User: The target is acylphosphatase from a Lentisphaerota bacterium, and the binder is a nanobody, with each chain numbered sequentially.

Target: MSPKNNVRREVYFSGQVQGVGFRYTVMRLAANREVTGFVRNLPDGRVQMIAEGASGEIDRLLDGIRDAMGGYVQDEETTEASATGEFLTFGVR

Starting nanobody: DVQLQESGGGLVQAGGSLRLSCAASGSVLSFKHMGWWRQAPGKEREFVARIWRSGSITLADSVKGRFTISIDSAENTLALQMNRLKPEDTAVYYCFAVGSGVYWGQGTQVTVSS

Computed backbone of the complex, before any changes:
Amino acid sequence: MSPKNNVRREVYFSGQVQGVGFRYTVMRLAANREVTGFVRNLPDGRVQMIAEGASGEIDRLLDGIRDAMGGYVQDEETTEASATGEFLTFGVR
Amino acid sequence: DVQLQESGGGLVQAGGSLRLSCAASGSVLSFKHMGWWRQAPGKEREFVARIWRSGSITLADSVKGRFTISIDSAENTLALQMNRLKPEDTAVYYCFAVGSGVYWGQGTQVTVSS
């Protein structure tokens, strides 16, 4: 196995994303991936996800979220940075 | 019940090297990932390195190019090779493993003298 660079993605989901099981769906999907971080509801009605891992693992997590919950999502905004390593698990806040 | 035990700490002069090991009571291959955090006196714990079962690695910016993390499945250990050590690397180094829960070792002291 070869080492791969890990990244940090901050993803903001807009739409009917709160109160529909979105965060727990994200956590369930993330549990099957090599990602750490968290997902939380924001006061403005968006859902924020912070994910750290290899870019391909985060891409597959996002694909899973779109497949499971895409009907609730109107928009995704993403920024990318270097992974910090600060998270041991992936959780819901 | 998972137990982790660090070894390999000690006193070293700046520019020197140390190799830390973390032995696990269960198979190291059973965890999702393992790694190292450290804590210097008066400071919060700081992430150092993580390796996933796939071999994917994260290193803190402060140690990139100097530290290497690896799993030795034959010895059933996690290793941290620390090269070109600096006084600011002085800390207690803690092994962690994540699987069914989050597990920590008791720590090993690394002291880098100028």

All structures and binding changes here come from computer prediction, not from the lab.

What happens with R50K and G55I together in the nanobody's CDR2?

Model: The pair is predicted to be very harmful. The binder's Arg50 originally hydrogen-bonds to the backbone of target Phe87, while Gly55 has no stable contact. The variant has no reliable pose, so neither swap can be blamed individually, and the starting design remains the baseline.

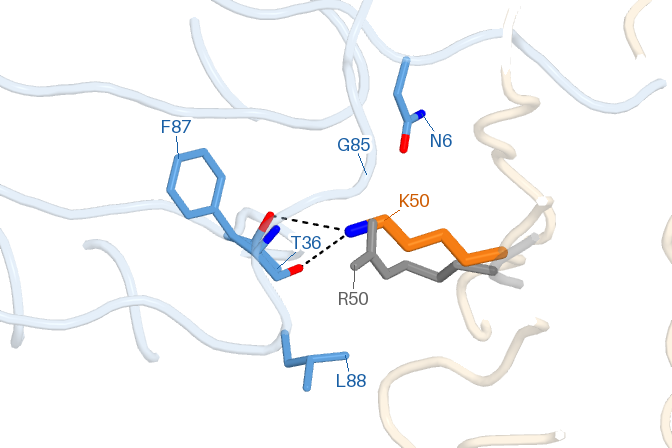
R50K near target Gly85, Phe87 and Leu88, with the old side chain gray, the new one orange and target residues blue. Only one of the repeated predictions is pictured each time, with dashes for its possible hydrogen bonds; the text counts only contacts that most of the models share.

User: What about R50P with I57L, also in CDR2?

Model: The predicted effect is strongly negative, and the binder's placement becomes uncertain. Ile57 only grazes target Lys4 and Asn6 in the baseline. Proline cannot supply Arg50's hydrogen bond and may distort the backbone, though its effect isn't separated from leucine's.

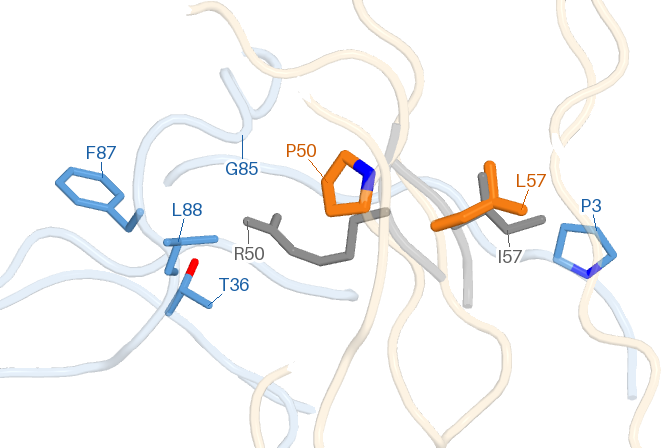
I57L and R50P laid onto the earlier pose, with target Pro3, Gly85, Phe87 and Leu88.

User: And K32S in CDR1?

Model: It is predicted to be neutral. Lys32 just brushes target Ala31, and serine makes no lasting contact, so there seems little to lose. The binder's Ser56 gains a hydrogen bond to target Glu34, but the baseline stays.

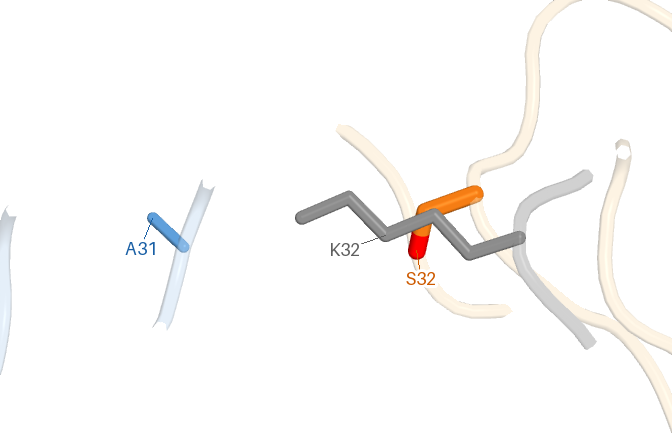
K32S beside target Ala31.

User: How do S54Y and S56A fare in CDR2?

Model: Together they are predicted to destabilize the complex severely. The binder's Ser54 hydrogen-bonds to target Glu34 through both backbone and side chain, while Ser56 lies loosely against target Lys4, Asn6 and Glu34. Tyrosine may be too bulky here, but without a dependable pose that is a guess.

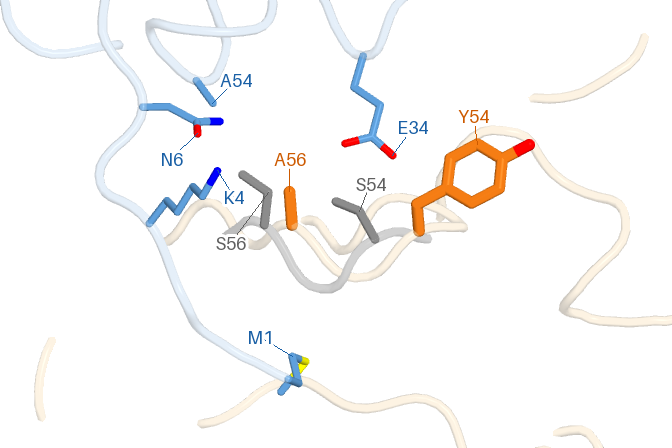
S54Y and S56A near target Lys4, Asn6 and Glu34.

User: What do G55L in CDR2 and F96V in CDR3 do?

Model: They are predicted to be highly beneficial, and this variant becomes the baseline. Leu55 reaches target Met1, where glycine had no steady partner, and Val96 keeps the contact Phe96 had with target Leu88. The binder's Trp37 now also meets Leu88, and its Lys32 hydrogen-bonds to the backbone of target Arg33.

The smaller valine may let the binder's nonpolar side chains close around Leu88, but either swap could account for the gain.

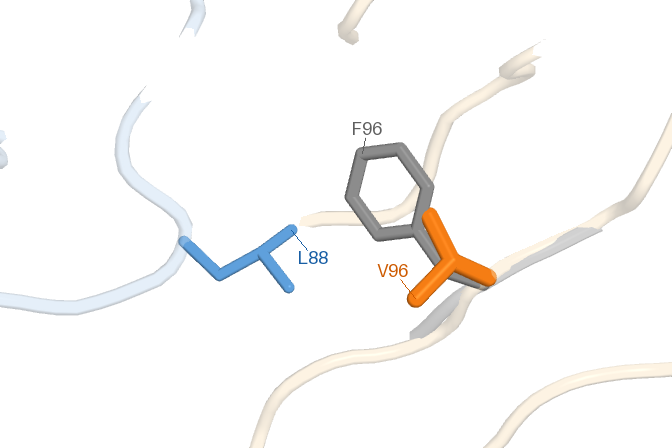
F96V beside target Leu88.

User: What does R50K do alone on this baseline?

Model: It is predicted to be deleterious. Arg50 now rests against target Gly85 and hydrogen-bonds to the backbone of Gly85 and Phe87. Lysine only skims target Asn6, Thr36 and Phe87, and the binder's Trp104 loses contact with target Leu88.

Both side chains are positive, so charge alone seems insufficient. Arginine's broad guanidinium group probably bridges backbone carbonyls in a way lysine's amine cannot.

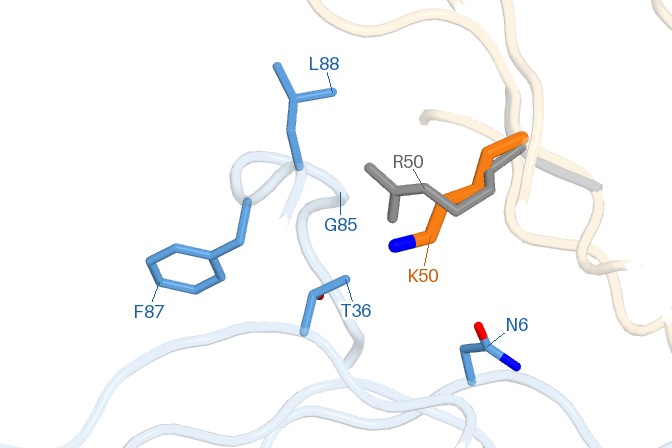
R50K among target Asn6, Thr36, Gly85 and Phe87.

User: And R50A combined with T58K in CDR2?

Model: That variant is predicted to be very harmful, with no trustworthy pose. Alanine cannot make Arg50's bonds to the target backbone, and lysine replaces a threonine that touches and hydrogen-bonds to target Asn6. Losing arginine is a plausible cause, but Lys58 could contribute.

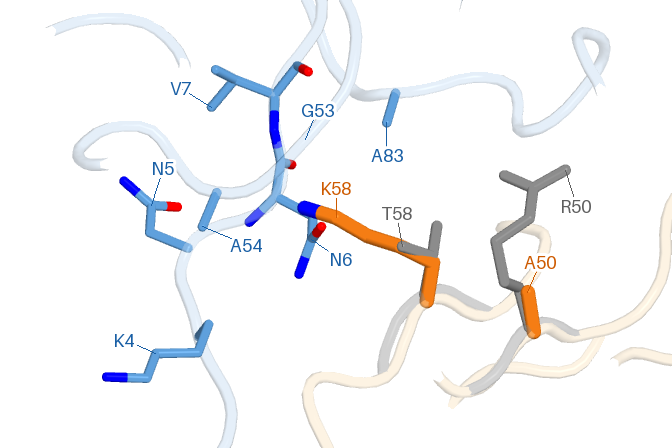
R50A and T58K laid onto the earlier pose, with target Lys4, Asn6 and Ala83.

User: What about R50P with V98F in CDR3?

Model: The predicted effect is sharply negative, and the binding arrangement is unresolved. Proline removes Arg50's hydrogen bonds, while phenylalanine adds bulk where Val98 sits against target Leu88. Crowding is possible, but this pair cannot establish it.

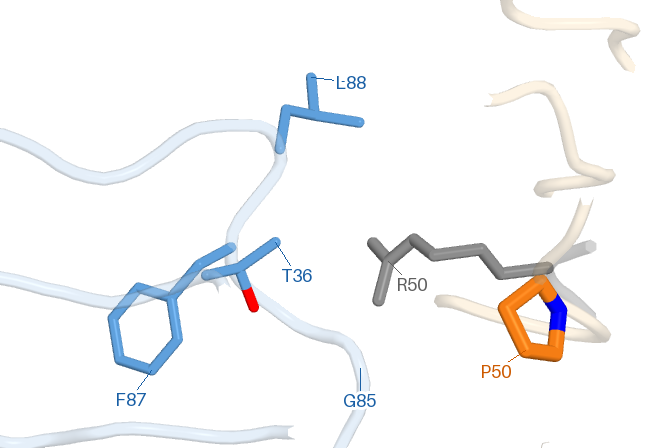
R50P laid onto the earlier pose, near target Gly85, Phe87 and Leu88.

User: How does T58V fare?

Model: It is predicted to be harmless, with no real gain, so the baseline stands. Valine is about threonine's size and still touches target Asn6, but has no hydroxyl to bond with it. The binder's Ser54 also loses its backbone hydrogen bond to target Glu34. Threonine's polar contact therefore looks dispensable.

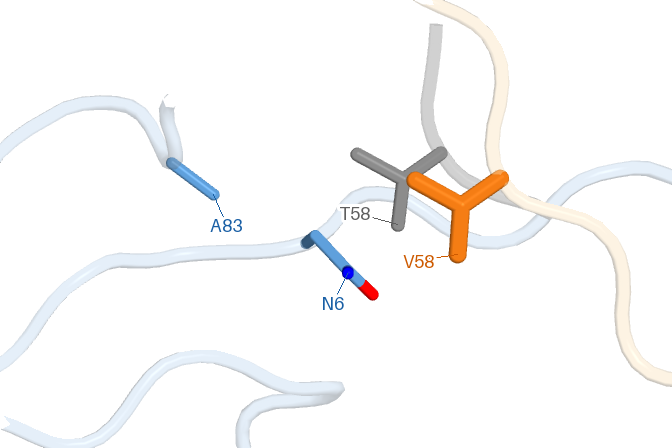
T58V near target Asn6 and Ala83.

User: And T58L?

Model: This swap is predicted to stabilize the complex substantially, and it joins G55L and F96V in the baseline. Leucine also gives up threonine's hydrogen bond to target Asn6, but stays against that residue and extends to target Ala83. Since valine brings no gain, the benefit probably comes from longer nonpolar reach and not simply from removing the hydroxyl.

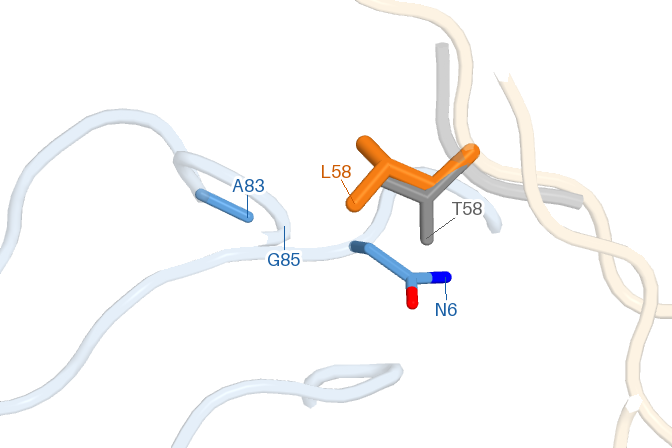
T58L with target Asn6, Ala83 and Gly85.

User: What does S54H do?

Model: It is predicted to be harmful. Histidine keeps serine's backbone and side-chain hydrogen bonds to target Glu34 and adds close contact with it. Those contacts don't explain the decline, though a ring may be harder to accommodate in this part of CDR2.

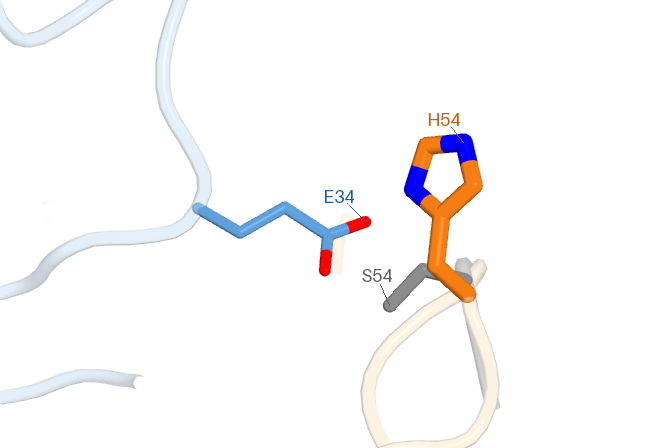
S54H beside target Glu34.

User: What about W52R in CDR2?

Model: The predicted effect is negative. The binder's Trp52 lies across target Glu34, Val35 and Thr36 and hydrogen-bonds to Asn6. Arginine retains the Asn6 bond and Glu34 contact but loses Val35 and Thr36, and the binder's Lys32 no longer bonds to target Arg33. A broad, flat ring apparently suits this surface better than a flexible charged chain, even beside a glutamate.

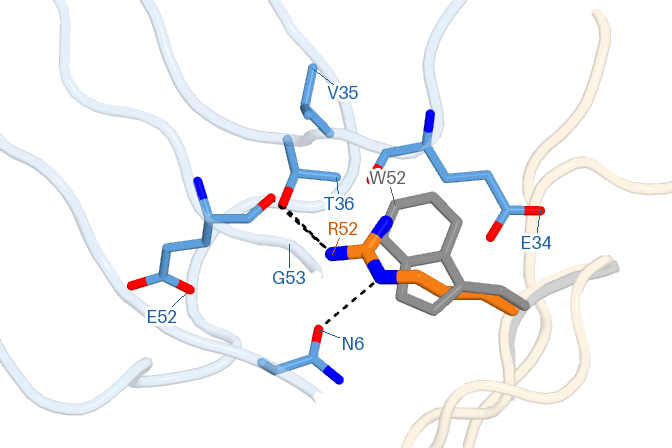
W52R with target Asn6, Glu34, Val35 and Thr36.

User: How about K32I?

Model: It is predicted to be neutral, leaving the baseline in place. Lys32 now hydrogen-bonds to the backbone of target Ala31 and Arg33, whereas isoleucine leans on target Glu34. The exchange may be even, or neither contact may matter much.

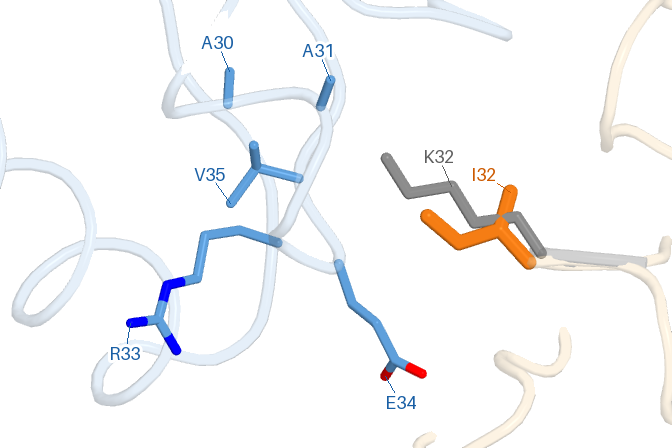
K32I near target Ala31, Arg33 and Glu34.

User: What happens with R50Y and S54N?

Model: They are predicted to be strongly deleterious. Tyr50 keeps the bond to target Phe87's backbone and touches Gly85 and Leu88, but lacks arginine's bond to Gly85. Asn54 touches target Glu34 and keeps the backbone hydrogen bond, losing serine's side-chain one.

The binder's His33 and Val98 also stop nestling against target Leu88, and its Lys32 loses the bond to target Ala31. Tyrosine may disturb the cluster around Leu88, although the swaps aren't separated.

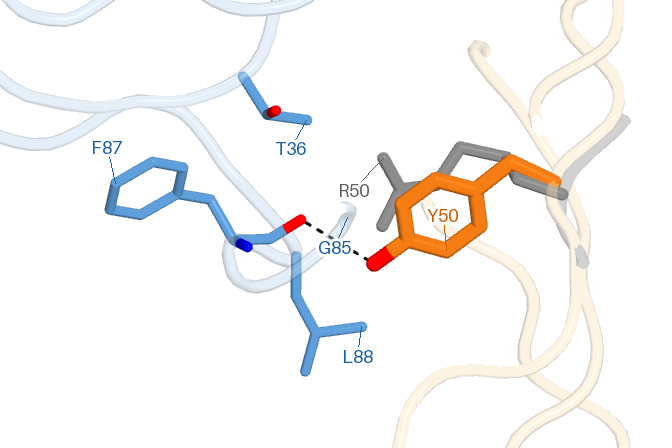
R50Y near target Gly85, Phe87 and Leu88.

User: And R50W with S54G?

Model: This pair is predicted to destabilize the complex greatly. Trp50 bonds to target Gly85's backbone and touches Gly85 and Leu88, but loses arginine's bond to Phe87. Gly54 retains only the backbone bond to target Glu34.

The binder's His33, Val96 and Val98 all lose their packing with Leu88, despite new contacts from its Val102 to Leu88 and its Phe47 to target Thr84. As with tyrosine, a ring at 50 may displace Leu88's usual partners, though glycine could share the blame.

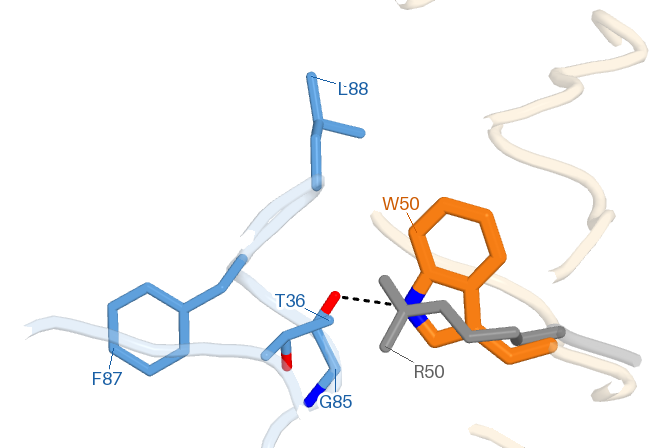
R50W near target Gly85, Phe87 and Leu88.

User: What does K32L do?

Model: It is predicted to be harmless but no improvement, so lysine stays. Like isoleucine, leucine trades the bonds to target Ala31 and Arg33 for contact with Glu34. Together with the serine result, this suggests a tolerant position.

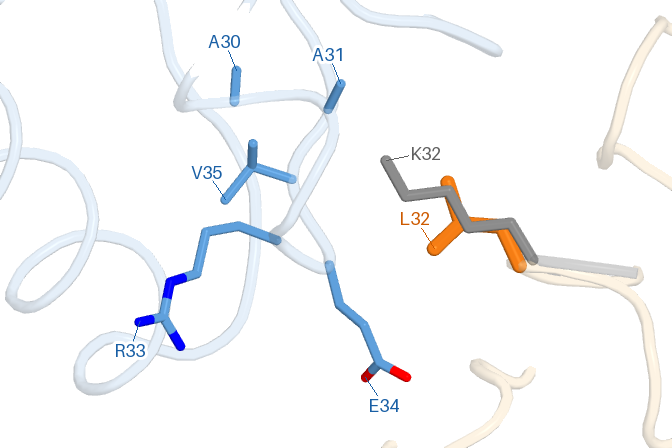
K32L near target Ala31, Arg33 and Glu34.

User: Which design comes out best overall?

Model: The one carrying G55L, T58L and F96V. Its modelled interface is confident, and it is predicted to bind far better than the starting nanobody.

Final sequence: DVQLQESGGGLVQAGGSLRLSCAASGSVLSFKHMGWWRQAPGKEREFVARIWRSLSILLADSVKGRFTISIDSAENTLALQMNRLKPEDTAVYYCVAVGSGVYWGQGTQVTVSS

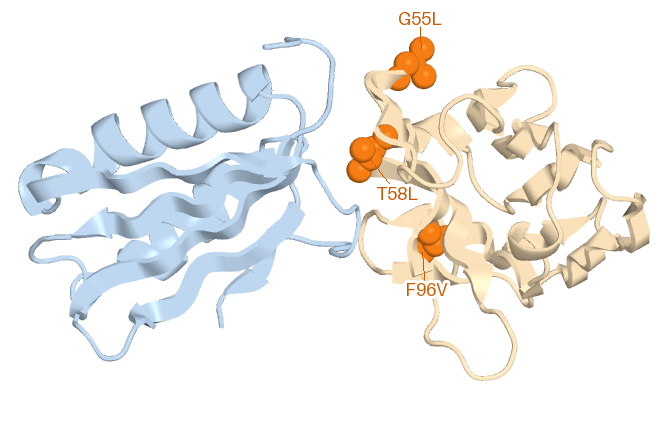
The final complex, with the target pale blue, the binder pale orange and side chains that differ from the start as orange spheres.

User: What does this target want from a binder?

Model: The predictions favor a nonpolar pocket for target Leu88, formed by the binder's His33, Trp37, Val96, Val98 and Trp104, with His33 also bonding to Leu88's backbone. Beside it, they favor arginine at 50 to hydrogen-bond with the backbone of target Gly85 and Phe87.

Elsewhere in CDR2, they favor tryptophan at 52 across target Glu34 to Thr36, a small serine at 54 bonding to Glu34, and leucine at 58 spanning target Asn6 and Ala83. Leu55 and Val96 are supported only as a pair, while position 32 accepts lysine, serine, isoleucine or leucine.

They disfavor lysine at 50, arginine at 52 and histidine at 54. Every other variant replacing Arg50 or Ser54 is also predicted to be harmful, although each includes another swap. Above all, the predictions favor keeping Arg50 and the packing around target Leu88 intact.